Q: The target is thioredoxin from Xenopus: MNQVNDCDELDCVLKKSGRKLVVVALSSKRCGYCKLTTPYLESLIQHMPDVVFIKADVSESQELLEKFKCTGLPAFHFFHNNNRVYFFQGANTEFLGKKIQELRRLCN

The starting antibody Fv, numbered sequentially along each chain, is: VH: QVQLQESGPGLVKPSQTLSLTCTVSGYSITGVYFWNWIRQHPGKGLEWIGYILANGETDYNPSLKSRVTISRDTSKNQFSLKLSSVTAADTAVYYCARKSYNSAYWGQGTLVTVSS VL: DVVMTQSPLSLPVTLGQPASISCRSSQSLSLGNGNTYLEWFQQRPGQSPRLLIYGVSNRASGVPDRFSGSGSGTDFTLKISRVEAEDVGVYYCYQGFILPATFGQGTKLEIK

Modelled complex:
Amino acid sequence: MNQVNDCDELDCVLKKSGRKLVVVALSSKRCGYCKLTTPYLESLIQHMPDVVFIKADVSESQELLEKFKCTGLPAFHFFHNNNRVYFFQGANTEFLGKKIQELRRLCN
Amino acid sequence: QVQLQESGPGLVKPSQTLSLTCTVSGYSITGVYFWNWIRQHPGKGLEWIGYILANGETDYNPSLKSRVTISRDTSKNQFSLKLSSVTAADTAVYYCARKSYNSAYWGQGTLVTVSS
Amino acid sequence: DVVMTQSPLSLPVTLGQPASISCRSSQSLSLGNGNTYLEWFQQRPGQSPRLLIYGVSNRASGVPDRFSGSGSGTDFTLKISRVEAEDVGVYYCYQGFILPATFGQGTKLEIK
């Protein structure tokens, strides 16, 4: 899963993604449940070539922390055509997976 | 239907390495869960030892980190605990457990006694 | 490390009466105002632990509705509205949000 380290890298990925759903996973080194959700998203990549998955470590970038106004981890921001279309915060991988499937269908 | 079963020697001598295996049935250990080792000292509470993740990464309790290794054999659907240089203080019931945000499946536990 | 402190450590209860167990964490189990990752486990005599409550107040699958969890910040409570004989055992609060994962000392619930 590709990692972005600042807003410029994030903007570059969003521009390159076209009409694909983009899932931005916020994490930190001290986030215990990020250790669950990150591998979960990685397990989806090979089955979802139509979805762009990126990781952003907010513990190493104040810029990303402020941009997303992060109030909890793990957190997931969903983009389509450079617009945020959904936000989810939590560690429920079953819900996360269902939401990704729902949103990818709507982005087709 | 997920079942976890601990196995290994029940008696280990001081200074040796405690070695346990968790055999998982009904689900692949490559699944995205925390694959934990947890122990319970006689008459005391539970202590987290560490886990191995779906991608093979591990995290350990800092109190044990210098002595602990968790590994896996995906072909046998097993993950294992090694704890080196044991003392009587390592006598405990050892559990393996599969955990997510909203679920947990534990093995039955196995008593390991460290005694000369 | 996040220290989880339970009280009481021993809880004798009359059948059919309510029971309440407190847990305090030494640090917040959330980042900001987001989800709080506090869990409760039950260990019946001679059995492995089982998950009762996750995310402060959500009952795990198969857990009777007489069990409820509440709390915020660093103070959390497990309640049993009417204690049954099968509720005898040790109850642990737990956090896996800030590594290392840590348990409370346990509260032994007994029927008096």

A: Every structure and every effect on binding described here comes from computation, not from an experiment.

Q: What does heavy Val32→His do?

A: This CDR-H1 valine has no contacts to compare, because the starting antibody cannot be placed reliably on the target. Computed binding goes up, and the mutant becomes the baseline. The complex now has a defined arrangement, with the histidine against target Tyr40. Contact between the rings may help, though that is only an inference.

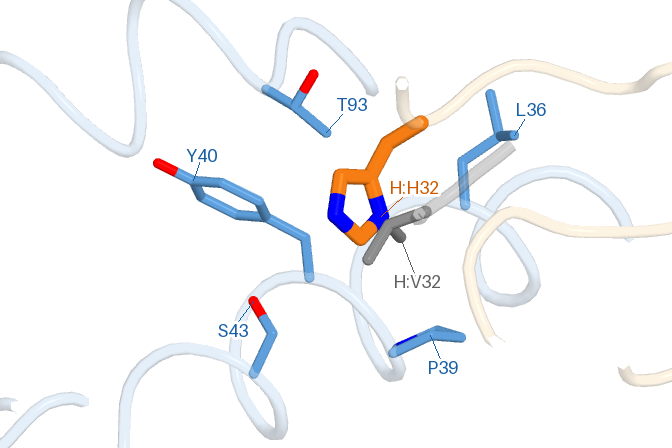
Heavy Val32→His near target Leu36, Pro39 and Tyr40, with the old side chain gray, the new one orange and target residues blue. Throughout, dashed lines are the polar contacts of just the one model drawn; the text goes by what most predictions agree on, which may be fewer bonds.

Q: What about light Leu31→Phe?

A: The leucine, in CDR-L1, rests on target Leu73. The mutation is predicted to be neutral and is not kept. Phenylalanine spreads over target Val58, Leu65 and the Cys70 to Leu73 loop, but heavy Lys99 loses its hydrogen bond to target Tyr33. The broader hydrophobic contact and that loss may cancel.

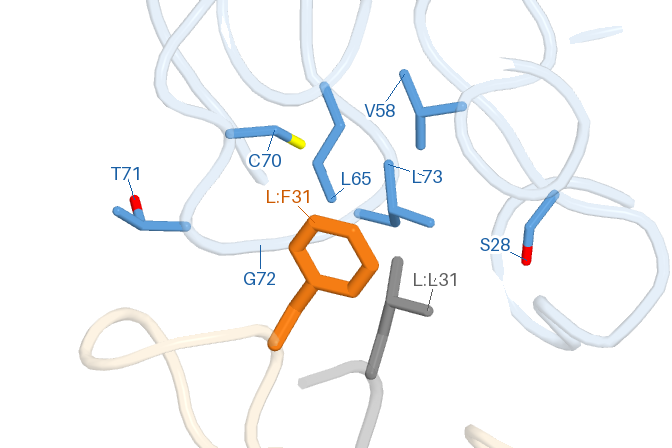
Light Leu31→Phe with target Val58, Leu65 and Cys70 to Leu73.

Q: And light Asn35→Phe + light Ile98→Asp?

A: Asn35 in CDR-L1 shares a backbone hydrogen bond with target Thr71, and Ile98 in CDR-L3 grazes target Arg30. Computed binding hardly moves, so the baseline stays. The backbone bond survives, and the aspartate forms a salt bridge with Arg30. That charge pair may only just repay the cost of shedding water, and heavy Phe34 also loses contact with target Lys35.

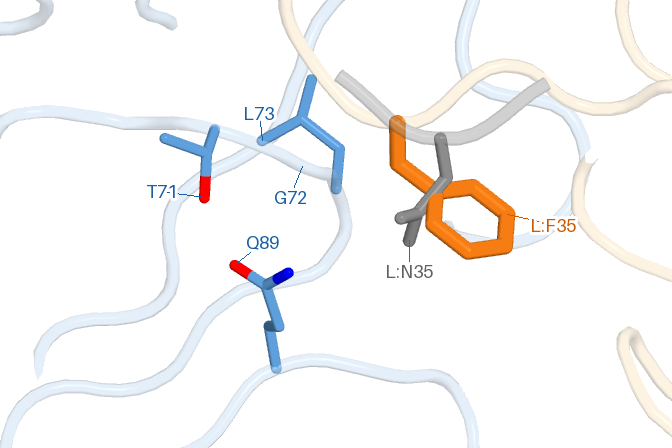
Light Asn35→Phe beside target Thr71, Gly72, Leu73 and Gln89.

Q: How does heavy His32→Ile + light Leu99→Gln fare?

A: The histidine lies against target Tyr40, while Leu99 in CDR-L3 just reaches target Lys35. The pair is expected to hurt and is dropped. Isoleucine meets target Leu36, Pro39 and Tyr40, and glutamine brushes target Gly32. However, target Lys35 loses its contact with heavy Leu53 and its salt bridge with heavy Asp59. A looser hold on that lysine may be the cause, though neither mutation can be singled out.

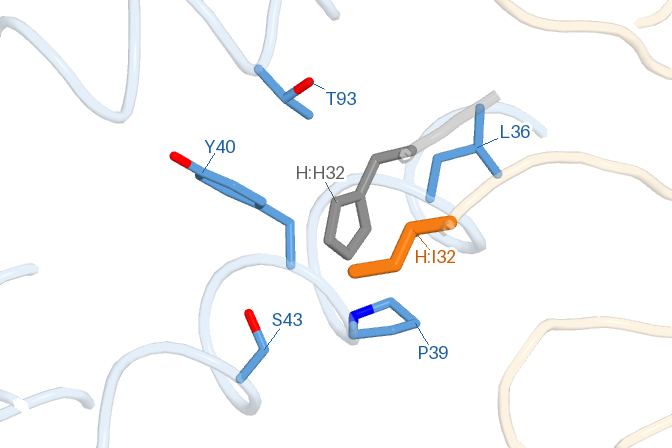
Heavy His32→Ile with target Leu36, Pro39 and Tyr40.

Q: What happens with light Phe97→Leu?

A: This CDR-L3 phenylalanine contacts target Cys31 and makes a backbone hydrogen bond with target Gly32. Predicted affinity is about the same, and the baseline is unchanged. Leucine keeps the backbone bond and leans on target Tyr33, while hydrogen bonds elsewhere are both gained and lost. The ring seems dispensable here.

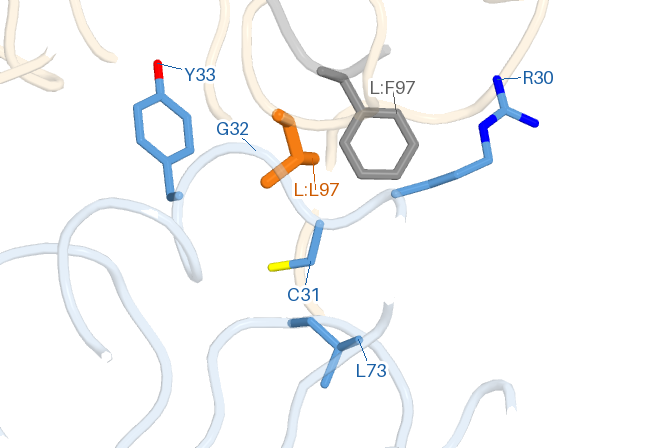
Light Phe97→Leu near target Cys31, Gly32, Tyr33 and Leu73.

Q: And its neighbor, light Gly96→Met?

A: The glycine makes only glancing contact with target Gly32. This step is predicted to be beneficial, and Met96 joins the baseline. Methionine lightly touches target Gly32 and Tyr33, and light Leu99 settles against target Lys35, although the heavy Asp59 salt bridge to that lysine goes. The side chain may fill space or steady CDR-L3, but the contacts do not clearly explain the gain.

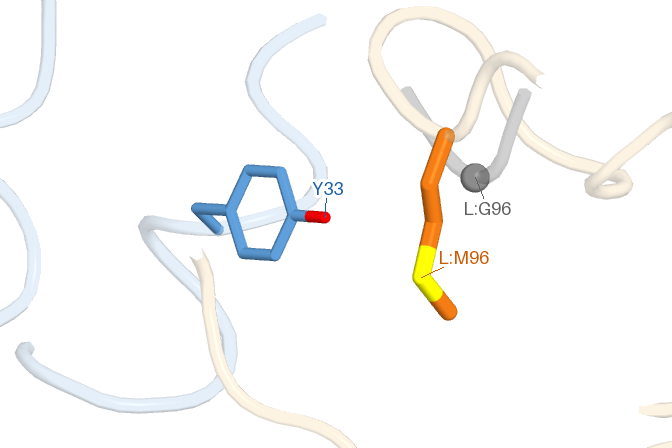
Light Gly96→Met beside target Tyr33.

Q: What comes of heavy Tyr33→Trp + heavy Tyr101→Phe?

A: Heavy Tyr33 in CDR-H1 skims target Leu36 and Glu94, and Tyr101 in CDR-H3 sits against target Tyr33, Ala91 and Asn92. Computed binding goes down, so neither mutation is kept. Phenylalanine preserves the contacts at 101, while tryptophan only skims Leu36. Its extra bulk apparently buys no useful contact.

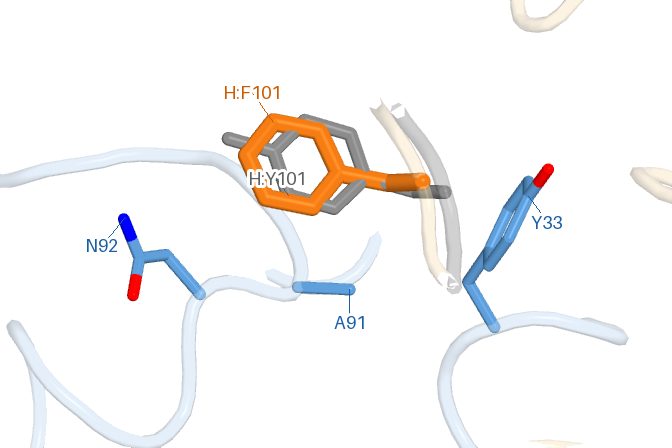
Heavy Tyr101→Phe with target Tyr33, Ala91 and Asn92.

Q: What does heavy Tyr101→Phe do alone?

A: The tyrosine again starts against target Tyr33, Ala91 and Asn92. The mutation is predicted to be neutral, leaving the baseline as it is. The ring keeps the same partners, so the hydroxyl seems to matter little. This points to the tryptophan, alone or in combination, as the trouble in the previous step.

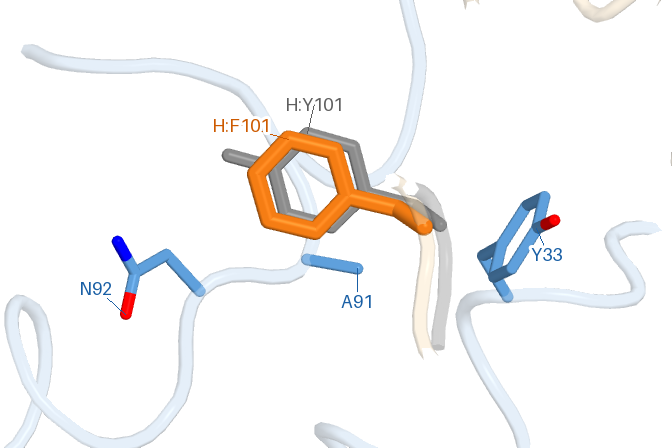
Heavy Tyr101→Phe, with target Tyr33, Ala91 and Asn92 drawn around it.

Q: How about heavy Tyr51→Thr + light Asn35→His?

A: Tyr51 in CDR-H2 lightly touches target Lys35, and light Asn35 has its backbone bond to target Thr71. Together the mutations are expected to reduce affinity, and they are set aside. Threonine makes no lasting contact, and histidine lies against target Gln89 without the Thr71 bond. Either loss could matter, and the return of the heavy Asp59 salt bridge to target Lys35 does not compensate.

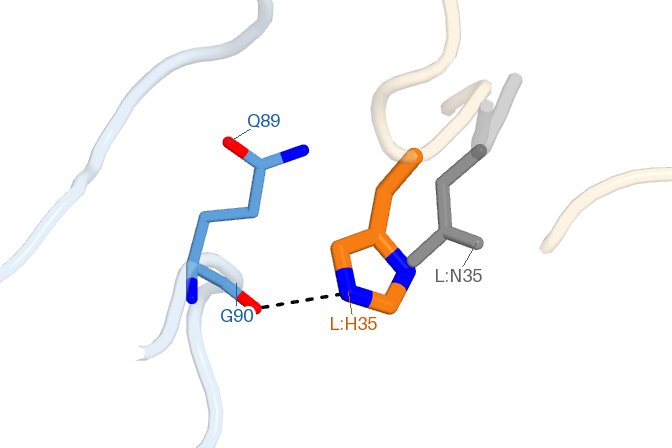
Light Asn35→His near target Gln89 and Gly90, with the old binder overlaid on the new pose.

Q: What is the effect of heavy Phe34→Tyr?

A: This CDR-H1 ring nestles against target Tyr33, Lys35 and Leu36. Computed binding goes down sharply, and the baseline stands. Tyrosine hydrogen-bonds to the backbone of target Gly32, Tyr33 and Leu36, but retains close packing only with Leu36, and heavy Lys99 loses its bond to target Tyr33. The site probably accommodates an added polar group poorly, even when hydrogen bonds form.

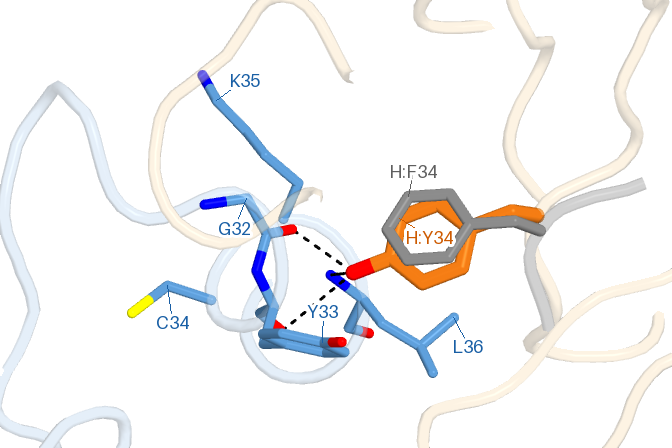
Heavy Phe34→Tyr with the target stretch from Gly32 to Leu36.

Q: And heavy Tyr51→Arg + light Asn35→Asp?

A: As before, the tyrosine grazes target Lys35 and the asparagine bonds to the backbone of target Thr71. The pair is predicted to be strongly deleterious and is discarded. No dependable arrangement of the complex emerges, so there are no new contacts to interpret. Repulsion between arginine and target Lys35 is conceivable, but the aspartate could also be responsible.

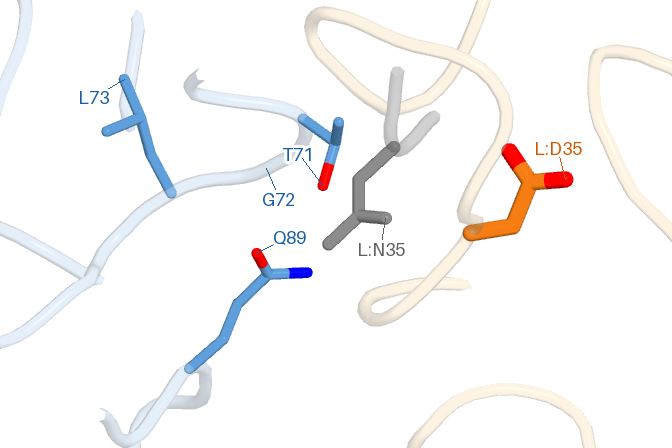
Light Asn35→Asp with target Thr71, Gly72, Leu73 and Gln89.

Q: What about heavy Phe34→Ile + light Phe97→Trp?

A: Heavy Phe34 contacts target Tyr33, Lys35 and Leu36, and light Phe97 has its backbone bond to target Gly32. Computed binding goes up by a large margin, and both mutations enter the baseline. Isoleucine keeps the same partners, while tryptophan retains the bond and reaches target Leu73. Heavy Tyr51 and Asn55 close onto target Lys35 and Pro39 respectively, though light Asn35 loses its backbone bond. A smaller hydrophobic residue at heavy 34 may allow closer seating, but this step cannot divide the credit.

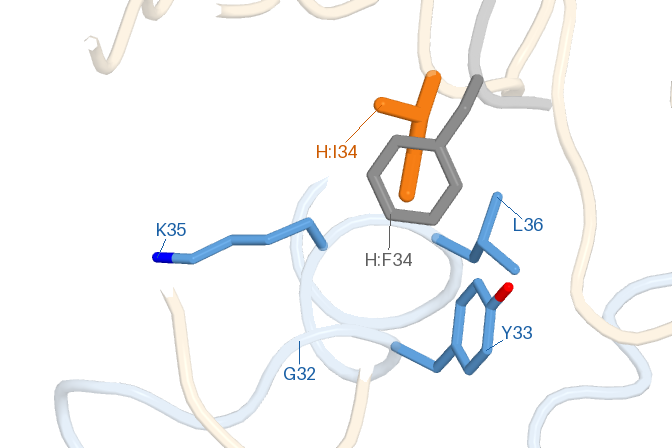
Heavy Phe34→Ile with target Gly32, Tyr33, Lys35 and Leu36.

Q: How does heavy Tyr51→Gly + heavy Leu53→Ile turn out?

A: Both CDR-H2 residues press against target Lys35. The change is expected to hurt badly and is not carried forward. Glycine has no stable contact, while isoleucine touches target Lys35 and Pro39. The lysine's salt bridge switches from heavy Glu57 to heavy Asp59, and light Trp97 leaves target Leu73. Removing the tyrosine ring plausibly opens a gap beside the lysine, though its effect is not isolated.

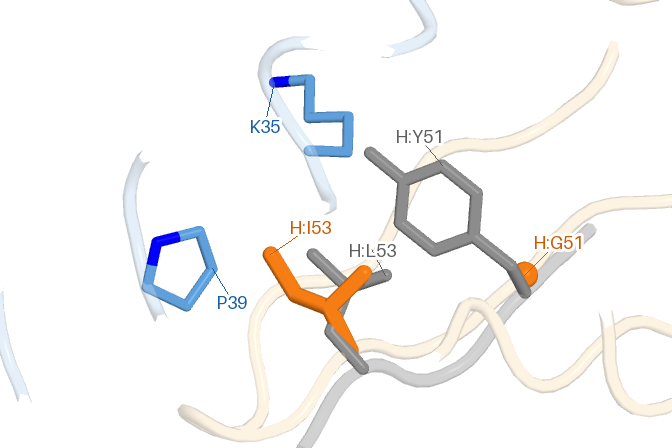
Heavy Tyr51→Gly + heavy Leu53→Ile beside target Lys35 and Pro39.

Q: What happens with heavy Ile34→Phe + light Leu31→Phe?

A: The isoleucine sits on target Tyr33, Lys35 and Leu36, and the leucine now lies on target Cys70 and Thr71. Predicted affinity falls steeply, so the baseline holds. Heavy Phe34 has the same partners and light Phe31 covers its broad patch again, but heavy Tyr51 loses its contact with target Lys35, and heavy Tyr101 its hydrogen bond to target Asn92. Since light Phe31 is neutral on an earlier baseline, the bulkier residue at heavy 34 is the likelier cause.

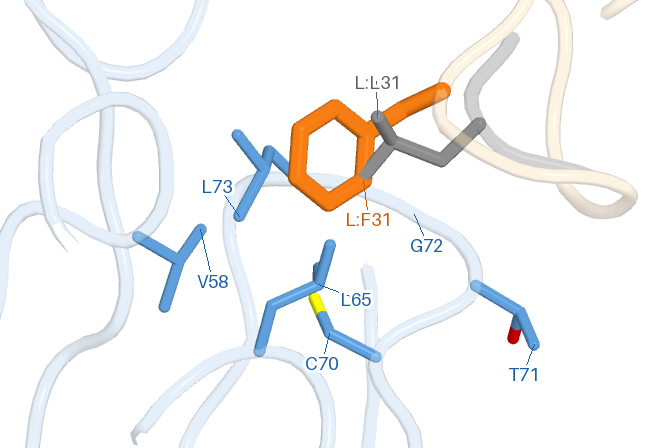
Light Leu31→Phe near target Val58, Leu65, Cys70 and Thr71.

Q: And light Gly32→Asp?

A: This CDR-L1 glycine is only just in contact with target Thr71. The mutation is expected to reduce affinity greatly and is rejected. Aspartate presses on Thr71, while heavy Ile34 loses contact with target Tyr33 and light Met96 with target Gly32. The loop may need glycine's flexibility, or a charged side chain here may nudge the antibody out of position.

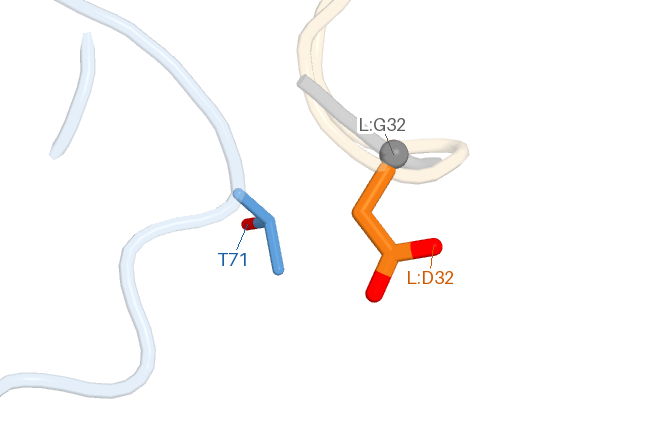
Light Gly32→Asp beside target Thr71.

Q: What does heavy Ile34→Asp do?

A: The isoleucine lies against target Tyr33, Lys35 and Leu36. Computed binding goes far down, and isoleucine stays. The mutant cannot be placed on the target with any certainty. As with tyrosine at this position, the likely problem is a polar group in a site that favors hydrocarbon, despite the lysine nearby.

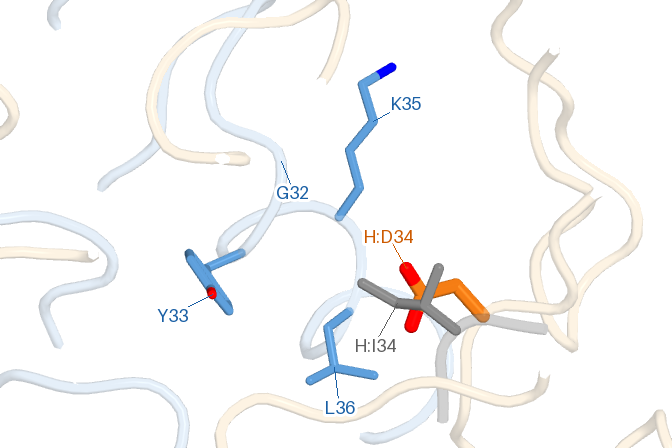
Heavy Ile34→Asp with target Gly32, Tyr33, Lys35 and Leu36.

Q: What about restoring starting residues with heavy His32→Val + light Trp97→Phe?

A: The histidine contacts target Pro39 and Tyr40, and the tryptophan touches target Leu73 while bonding to the backbone of target Gly32. The pair is predicted to be neutral, so the baseline keeps histidine and tryptophan. Valine covers the same residues as histidine, and phenylalanine holds the backbone bond while trading Leu73 for target Tyr33. Unless the reversions offset each other, neither baseline residue is essential now, which suggests that heavy Ile34 supplies most of the earlier large gain.

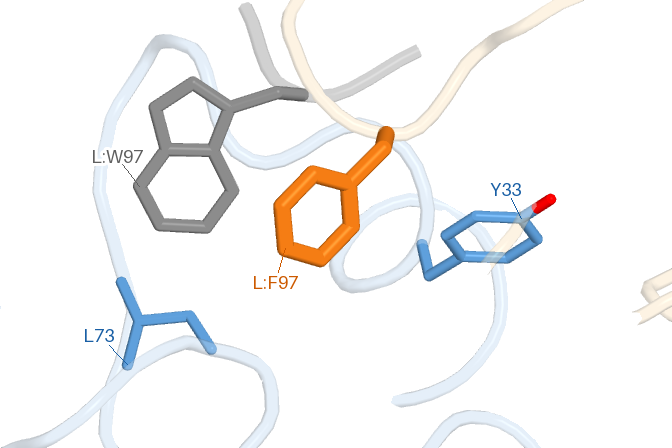
Light Trp97→Phe with target Tyr33 and Leu73.

Q: How does heavy Tyr101→Ala + light Leu31→Phe fare?

A: The tyrosine contacts target Tyr33, Leu36, Ala91 and Asn92, with a hydrogen bond to Asn92, and the leucine touches target Cys70 and Thr71. The pair is expected to enhance affinity and becomes the baseline. Alanine touches only target Tyr33, while phenylalanine spans target Val58, Leu65 and Cys70 to Leu73. Backbone bonds form from light Asn35 to target Thr71 and from light Met96 to target Gly32. Trimming CDR-H3 may let the light chain settle so that its new ring pays off, but no step tests the alanine alone.

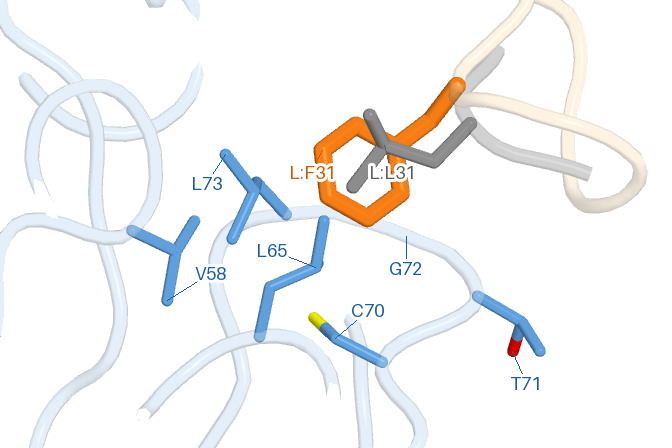
Light Leu31→Phe among target Val58, Leu65 and Cys70 to Leu73.

Q: Which design is best overall?

A: It is this baseline, with computed binding far above the start. It carries heavy Val32→His + heavy Phe34→Ile + heavy Tyr101→Ala + light Leu31→Phe + light Gly96→Met + light Phe97→Trp, and its interface is modelled with confidence. Its sequence is: VH: QVQLQESGPGLVKPSQTLSLTCTVSGYSITGHYIWNWIRQHPGKGLEWIGYILANGETDYNPSLKSRVTISRDTSKNQFSLKLSSVTAADTAVYYCARKSANSAYWGQGTLVTVSS VL: DVVMTQSPLSLPVTLGQPASISCRSSQSLSFGNGNTYLEWFQQRPGQSPRLLIYGVSNRASGVPDRFSGSGSGTDFTLKISRVEAEDVGVYYCYQMWILPATFGQGTKLEIK

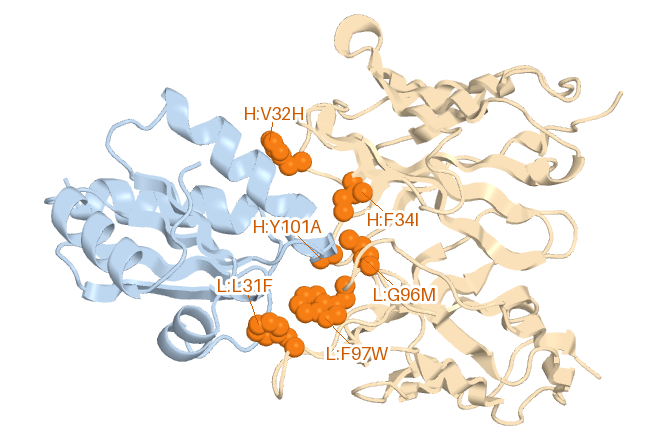
The whole final complex, with the target pale blue, the binder pale orange and side chains that differ from the start as orange spheres.

Q: What does this target want from a binder?

A: The predictions favor a compact hydrophobic residue at heavy 34, against target Lys35 and Leu36, with isoleucine the best of those tried. Heavy Leu53 and Glu57 give that lysine a nonpolar neighbor and a countercharge. At heavy 32, histidine or valine can cover target Tyr40 once the rest is in place.

On the light chain, they favor methionine over glycine at 96, and a CDR-L3 whose backbone bonds to target Arg30 and Gly32, with several hydrophobic residues tolerated at 97. Light Tyr37 and Glu39 engage target Tyr33. Phenylalanine at light 31 covers the patch around target Val58, Leu65 and Leu73, but a predicted gain appears only alongside alanine at heavy 101.

They disfavor tyrosine or aspartate at heavy 34, aspartate in place of light Gly32, and probably tryptophan at heavy 33. Heavy Tyr51 seems worth keeping, although each replacement comes with another mutation. Overall, they appear to favor well-fitting nonpolar side chains over added salt bridges or side-chain hydrogen bonds.